Student: What surface of the target, a DsrE/DsrF-like family protein from Euzebya, does this nanobody cover?

Tutor: It starts out across a helix and the neighbouring strand near the target's C-terminus. The structures and outcomes we discuss are all computed predictions about the interface, not measurements.

Student: The target is: MIASAALVLNAGSANEQTITALGLVERLVERGVTVRVFAHDEAAVLSAGTHPVARAVEGLIRKGVLGGPLQWIVETDASVALGVDGRQATGVIEGDHAELWGVVRDADLVLSVGVGS

The starting nanobody is: QVQLVESGGGLVQAGGSLRLSCAASGRPVSSYDVGWFRQAQGKEREFVATIESYDGSTYYTNSVKGRFTISRDDATNTVYLQMNSLKPEDTAIYYCAAQELPSGYYNSTSNGKIYWGQGTQVTVSS

Modelled complex:
Amino acid sequence: MIASAALVLNAGSANEQTITALGLVERLVERGVTVRVFAHDEAAVLSAGTHPVARAVEGLIRKGVLGGPLQWIVETDASVALGVDGRQATGVIEGDHAELWGVVRDADLVLSVGVGS
Amino acid sequence: QVQLVESGGGLVQAGGSLRLSCAASGRPVSSYDVGWFRQAQGKEREFVATIESYDGSTYYTNSVKGRFTISRDDATNTVYLQMNSLKPEDTAIYYCAAQELPSGYYNSTSNGKIYWGQGTQVTVSS
Repeated sequence: MIASAALVLNAGSANEQTITALGLVERLVERGVTVRVFAHDEAAVLSAGTHPVARAVEGLIRKGVLGGPLQWIVETDASVALGVDGRQATGVIEGDHAELWGVVRDADLVLSVGVGS
Repeated sequence: QVQLVESGGGLVQAGGSLRLSCAASGRPVSSYDVGWFRQAQGKEREFVATIESYDGSTYYTNSVKGRFTISRDDATNTVYLQMNSLKPEDTAIYYCAAQELPSGYYNSTSNGKIYWGQGTQVTVSS
């Protein structure tokens, strides 16, 4: 069984891919899988209070307390560049690219979801 | 899969420059996020710099920003770390690493695998 998963997100749109990624996070957390999300580039907006999906992200973080650990990590430089560093949902963790390499290193399963070409 | 060999390390005086090379074989280096890490004696390995496969974006740890530059040459399948204004605190074994975070539309890998080189020593004398 998979004990841990990493999701690496780089897109900030509330599109089908983002909604699918959030649903997968939810199902993994409900099954007791340790989940670490690393949101960089445009994805830094997903957890900011004005974004359409930000309430869903906050809900997932709360669910992680009850069902299994969820860490939602936003890359600090991206958050600052997009002007959302002061608007991140409660429970969001700030990190850098060193954290991304650690998140990948420690995961049983790694998924990348983002804007493709 | 991919094999990585670092070179270019050596002894240099503080304020000097050095360029490290990470030669990749087996697969195109452009298929990976590639990073440089370093480990000083008695310390944990720490992140230095990375170049992303997806768009070539570069990121650096704060202590090297403005002094170090990571780059990629697809024609020679090599990633470089240009290190300028070197300080004694930069003394370490430098490792090249590659991780497969596939670029493009909705991708996954099944076991967060990171490929490491053997390391090259950089010593900065005061």

Numbering sequentially along each chain, what touches what?

Tutor: The binder's framework, CDR2 and CDR3 surround target W101 on the helix, while CDR3 also pairs with the strand at target V110 and S112. Each round mutates the parent, meaning the best binder so far.

Student: We begin with S57R in CDR2, where the serine has no lasting contact. Does it enhance binding?

Tutor: No, predicted binding is essentially unaltered. R57 forms a salt bridge with target D41, but binder S108 and T109 lose their contacts with the strand, perhaps cancelling the gain. The parent stays.

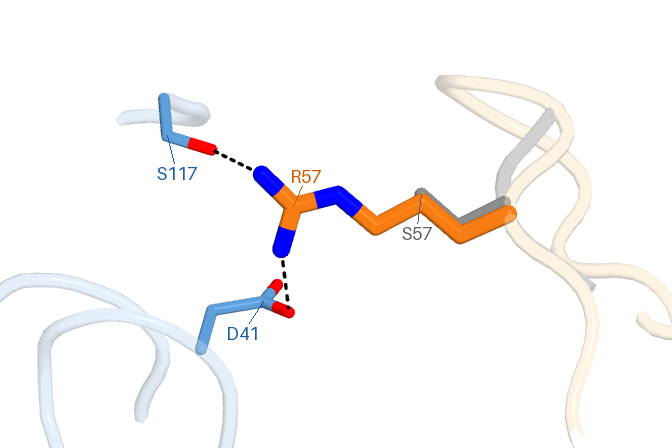
S57R near target D41 and S117, with the old side chain gray, the new one orange and target residues blue. In every panel, a dashed line is a polar contact in that particular model; some don't hold up in repeat predictions, and the text doesn't count them.

Student: In CDR3, Y106 lies against target T20 and V113. Would Y106W compromise the hold?

Tutor: Yes, it likely would, so it is dropped. The variant has no reliable modelled pose, leaving no contacts to explain the loss.

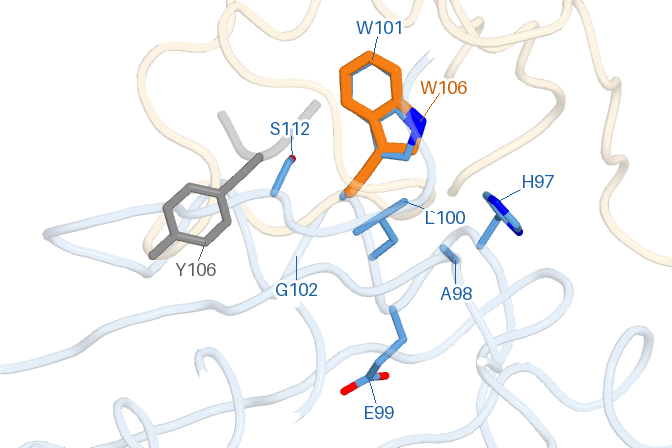
Y106W laid onto the parent's pose, with target H97 through G102 and S112.

Student: S103, also in CDR3, makes no consistent contact. What does S103Y do to affinity?

Tutor: It raises predicted affinity greatly. The tyrosine rests against target V8, N10, S112 and V113 and hydrogen-bonds to H40, while binder Y54 and L101 gain contacts too. The ring seems to fill a site that serine cannot reach. This becomes the parent.

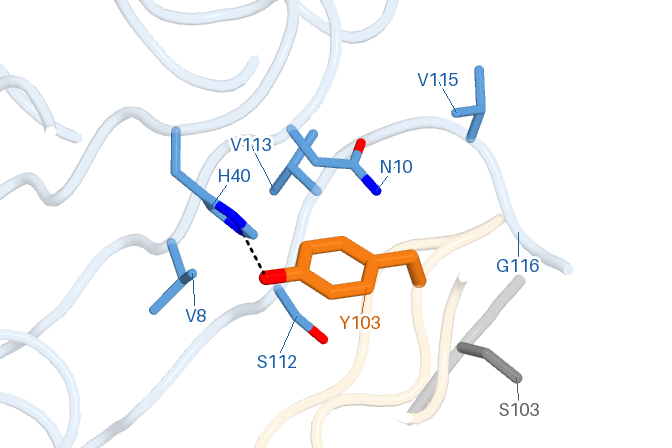
S103Y among target V8, N10, H40, S112 and V113.

Student: Q99 in CDR3 sits against target W101 and V104. Is binding enhanced by Q99F?

Tutor: No, predicted binding is sharply diminished, and no dependable pose emerges. A rigid ring may be too bulky beside the helix. We keep the parent.

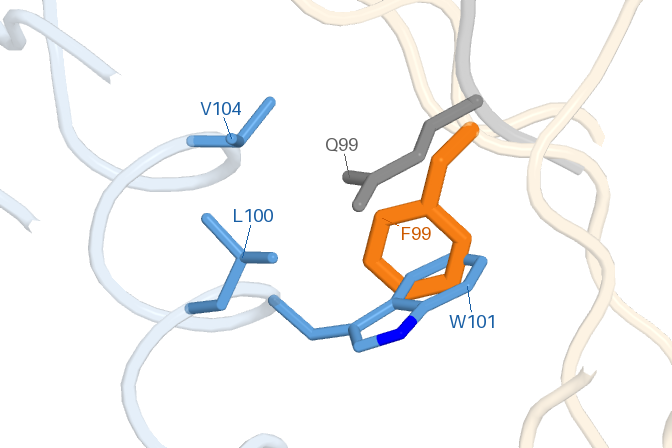
Q99F laid onto the parent's pose, beside target L100, W101 and V104.

Student: N107 in CDR3 shares a backbone hydrogen bond with target S112. Would N107Y weaken the hold?

Tutor: Unlikely; the modelled hold stays about the same. Y107 leans on target L111, but its backbone bond is gone, as is the one from binder T109 to target V110. Packing apparently just offsets the lost pairing, so the parent remains.

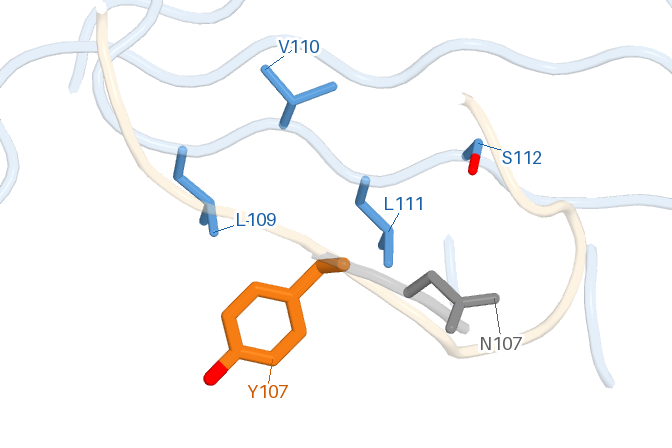
N107Y beside target L109 through S112.

Student: The backbone of G104 in CDR3 bonds to that of target G114. How does G104Y affect affinity?

Tutor: Predicted affinity drops steeply, and we discard it. The tyrosine only grazes target S112, without the backbone bond. Glycine probably permits a bend or close approach that a large side chain prevents.

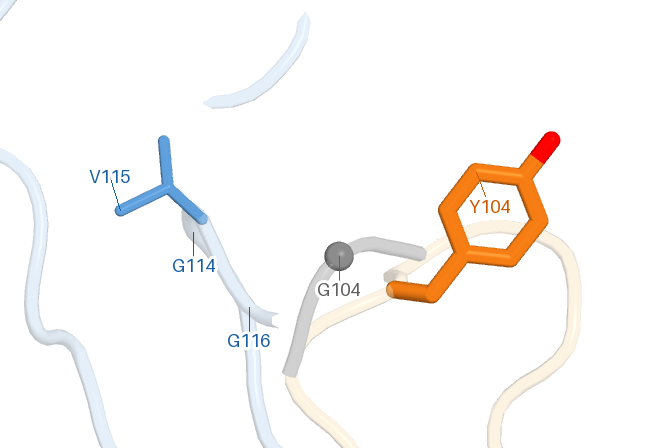
G104Y near target G114, V115 and G116.

Student: S108 in CDR3 touches target L111. Does S108D improve binding?

Tutor: No, computed binding hardly changes. Aspartate touches the same leucine, and its charge seems to find no partner. It is not kept.

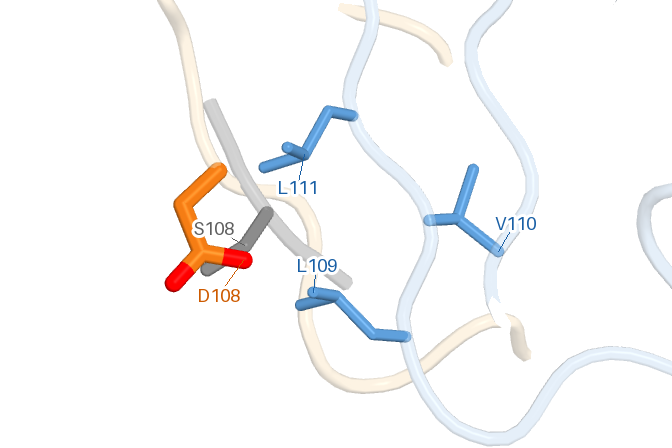
S108D beside target L109, V110 and L111.

Student: Binder Y103 contacts target V8, N10, H40, S112 and V113. Would Y103T compromise the hold?

Tutor: Yes, severely in the prediction. Threonine keeps no stable contact, and binder L101 shifts from target V8, L100 and S112 to V104. The ring probably positions the surrounding loop as well as filling its own site. Tyrosine stays.

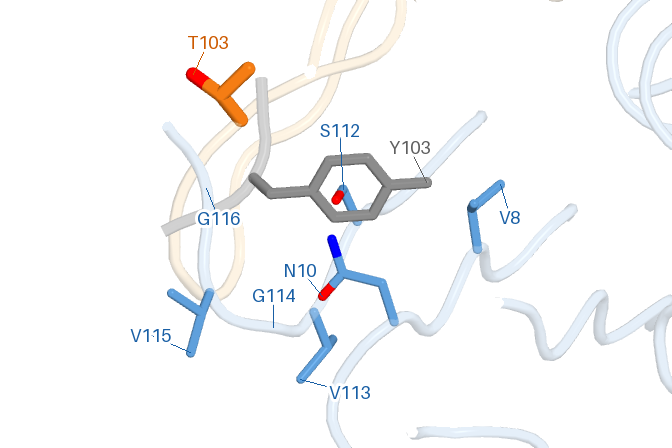
Y103T with target V8, N10 and S112 through G116.

Student: Next is D33E+S57R+Y105N+N107Y. D33 in CDR1 brushes target W101, S57 has no regular partner, Y105 in CDR3 skims target Q17, and N107 bonds to target S112. What happens to affinity?

Tutor: It is predicted to rise, making this the parent. E33 packs against and hydrogen-bonds to target H97 and W101, plausibly through its longer reach. R57 pairs with target D41, and N105 only brushes Q17 and G114. Y107 meets target T20, A21 and V113, hydrogen-bonding to the A21 backbone. S57R and N107Y were each neutral alone on earlier parents, but no single mutation can be credited here.

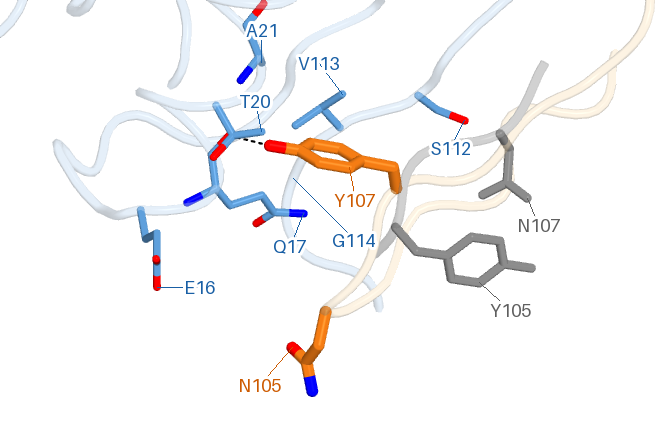
N107Y and Y105N, with the old binder laid onto the new pose, near target Q17, T20, A21, V113 and G114.

Student: Binder Q99 still lies against target W101 and V104. Is binding enhanced by Q99L?

Tutor: Yes, predicted binding is enhanced, and we carry it forward. Leucine keeps both contacts and adds target L100, while binder F37 reaches target R105 and binder T50 hydrogen-bonds to W101. This greasy patch appears to suit a medium hydrophobic side chain better than a polar amide or a phenyl ring.

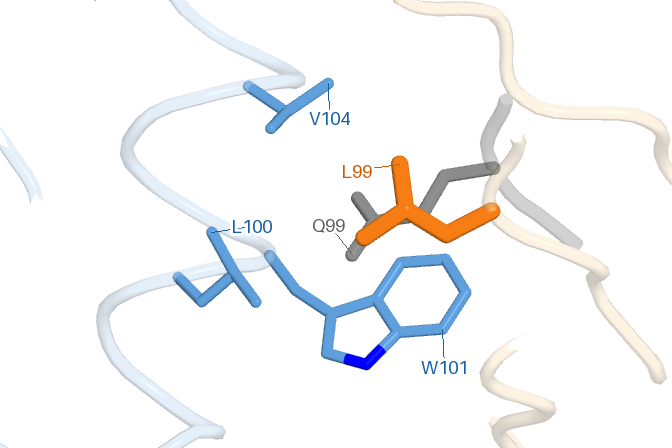
Q99L against target L100, W101 and V104.

Student: Now R57W+L101F+Y107H+G112S. In this parent, R57 grazes target D77. In CDR3, L101 touches target V8 and S112, Y107 has no settled contact, and G112 pairs with the target V110 backbone. Would the set loosen the hold?

Tutor: Yes, the modelled hold is far weaker, so the parent stands. Binder W57 and S112 have no lasting partners. F101 meets target V8, L100 and V104, and H107 makes a backbone bond to target S112. Losing the glycine's strand pairing may matter, but the mutations cannot be judged separately.

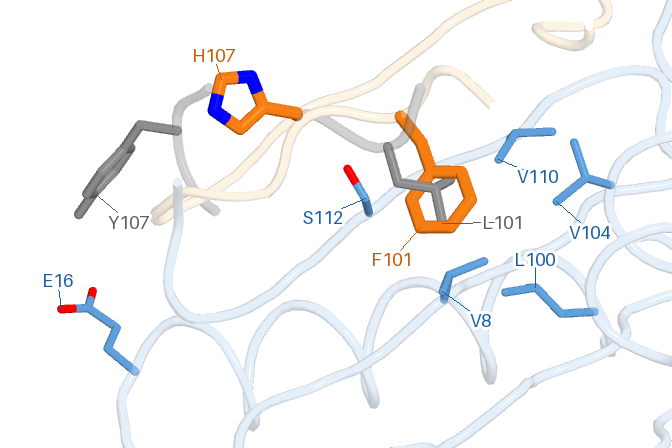
L101F and Y107H with target V8, E16, L100, V104, V110 and S112.

Student: Binder Y103 now covers target V8, N10 and S112 through V115, and bonds to H40. What does Y103M do to affinity?

Tutor: It lowers predicted affinity and is set aside. Methionine finds no steady partner, and binder F37 and W116 lose target R105. A flexible hydrophobic chain seems a poor substitute for the flat ring.

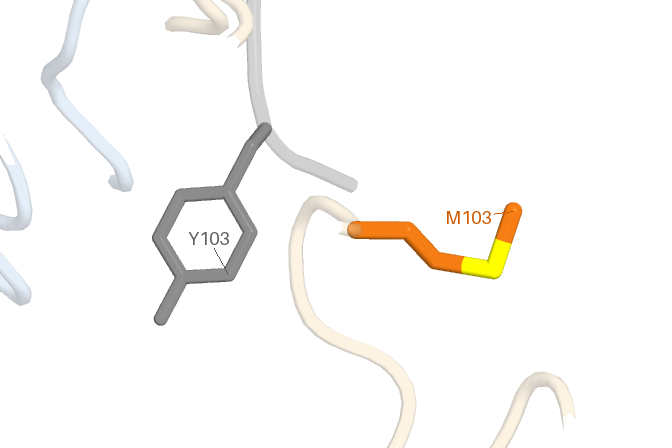
Y103M, with the old binder laid onto the new pose.

Student: Binder L99 nestles against target L100, W101 and V104. Does L99A enhance binding?

Tutor: No, predicted binding is diminished. Alanine reaches only W101, and binder E33 loses its hydrogen bond to that tryptophan. A methyl group is probably too small for the patch, so leucine stays.

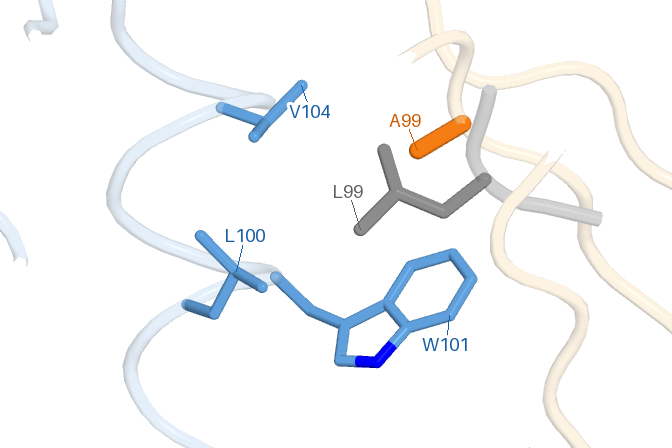
L99A beside target L100, W101 and V104.

Student: Consider Y59Q+A97V+L99W+Y103S. Y59 in CDR2 hydrogen-bonds to target E75 and D77 and rests on D96 and H97. A97 in CDR3 touches target W101, while L99 and Y103 sit as before. Would this compromise the hold?

Tutor: Yes, the prediction is far worse, with no trustworthy pose. Crowding at target W101 and removing both tyrosine rings could each contribute, but this round cannot assign blame. None is kept.

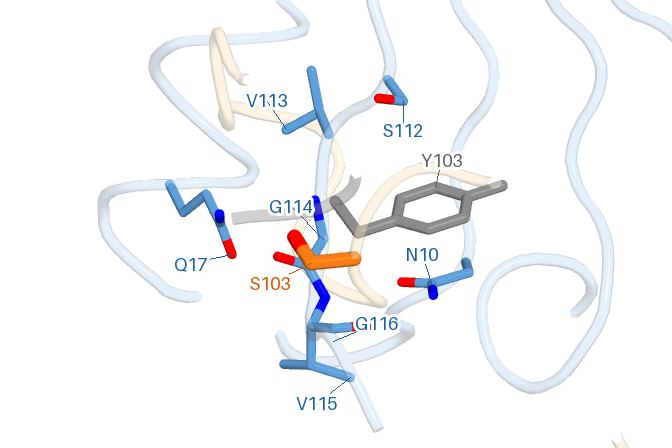
Y103S from the combined variant, laid onto the parent's pose near target N10, Q17 and S112 through G116.

Student: What does Y103S alone do to affinity, given that the tyrosine spans target V8, N10, H40 and S112 through V115?

Tutor: It lowers predicted affinity, though less than the combination does. Serine holds no regular contact, and binder L101 loses target S112. As with threonine, a hydroxyl without the ring seems insufficient. The parent is retained.

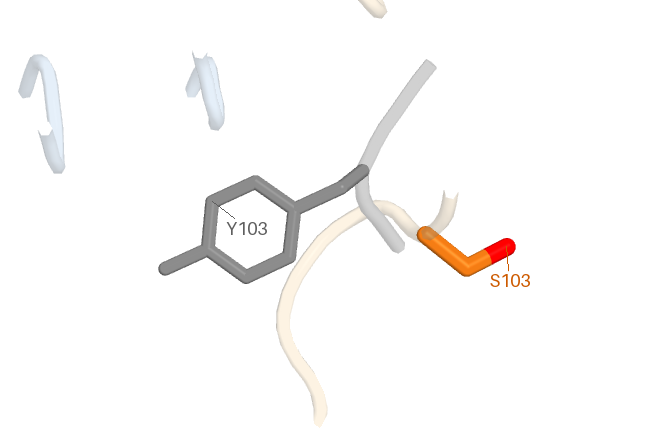
Y103S, with the old binder laid onto the new pose.

Student: T50 in CDR2 touches target W101 and hydrogen-bonds to it. Is binding enhanced by T50W?

Tutor: No, predicted binding falls sharply, and the pose is uncertain. There is probably no room for another indole so close to the target's own. Threonine stays.

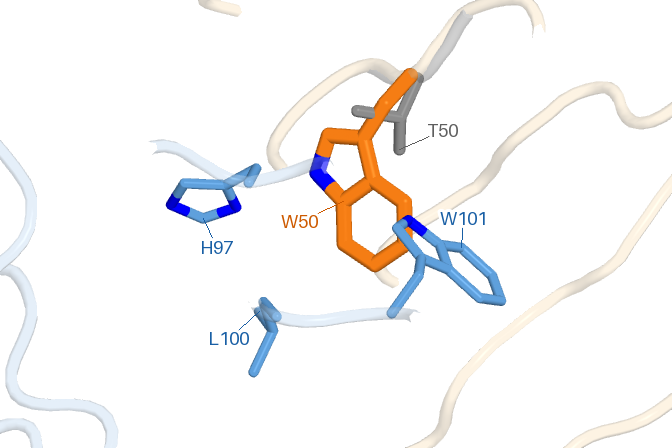
T50W laid onto the parent's pose, by target H97, L100 and W101.

Student: T109 in CDR3 makes only glancing contact with target L111, S112 and V113. Would T109I compromise the hold?

Tutor: Unlikely; the hold is predicted to tighten, and we keep it. Isoleucine packs against target A21, L111 and V113. It retains threonine's branching but replaces the hydroxyl with hydrocarbon, which probably suits those nonpolar neighbours. The gain comes even though binder Y103 loses its bond to target H40.

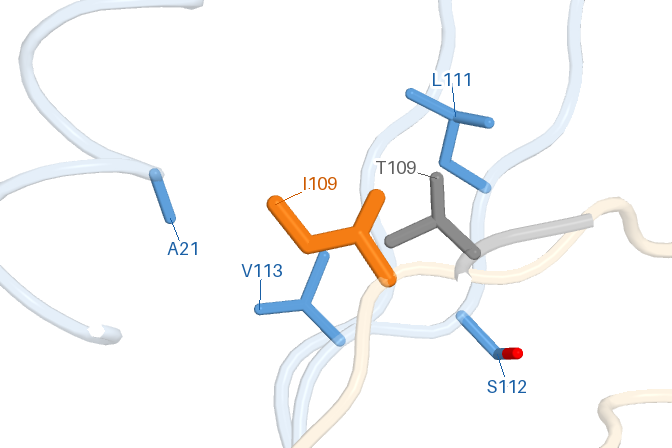
T109I among target A21, L111, S112 and V113.

Student: Which design is best overall?

Tutor: The one carrying D33E+S57R+Q99L+S103Y+Y105N+N107Y+T109I, which has a confidently modelled interface and is predicted to bind far better than the start.

Its sequence is: QVQLVESGGGLVQAGGSLRLSCAASGRPVSSYEVGWFRQAQGKEREFVATIESYDGRTYYTNSVKGRFTISRDDATNTVYLQMNSLKPEDTAIYYCAALELPYGNYYSISNGKIYWGQGTQVTVSS

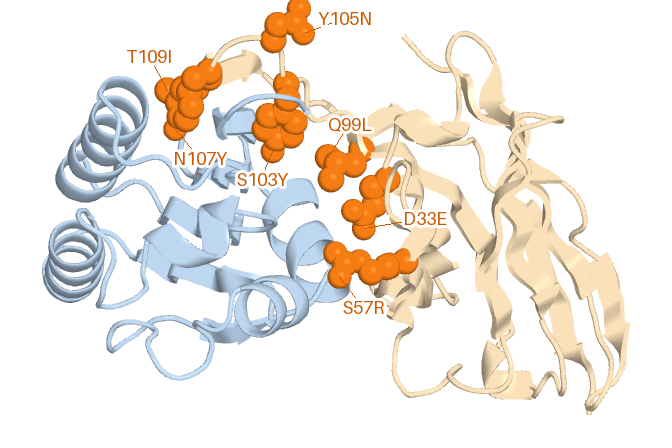
The final complex, with the target pale blue, the binder pale orange and side chains that differ from the start as orange spheres.

Student: So what does this target want from a binder?

Tutor: The predictions favor a close fit around target W101, supplied by binder E33, F37, F47, T50, A97, L99 and I114. Position 99 does best with a medium aliphatic side chain, and position 50 with threonine rather than tryptophan.

Along the strand, they favor tyrosine at binder 103, covering target N10 and S112 through V115, and a branched hydrophobic residue at 109, facing target A21, L111 and V113. Binder G104, S108, S110 and G112 pair with the target's backbone. Binder R57 and Y59 meet the acidic target residues E75 and D77, though arginine alone brought no predicted gain.

They argue against large rings at binder 50, 99 and 104, tryptophan at 106, alanine at 99, and small or flexible replacements for the tyrosine at 103.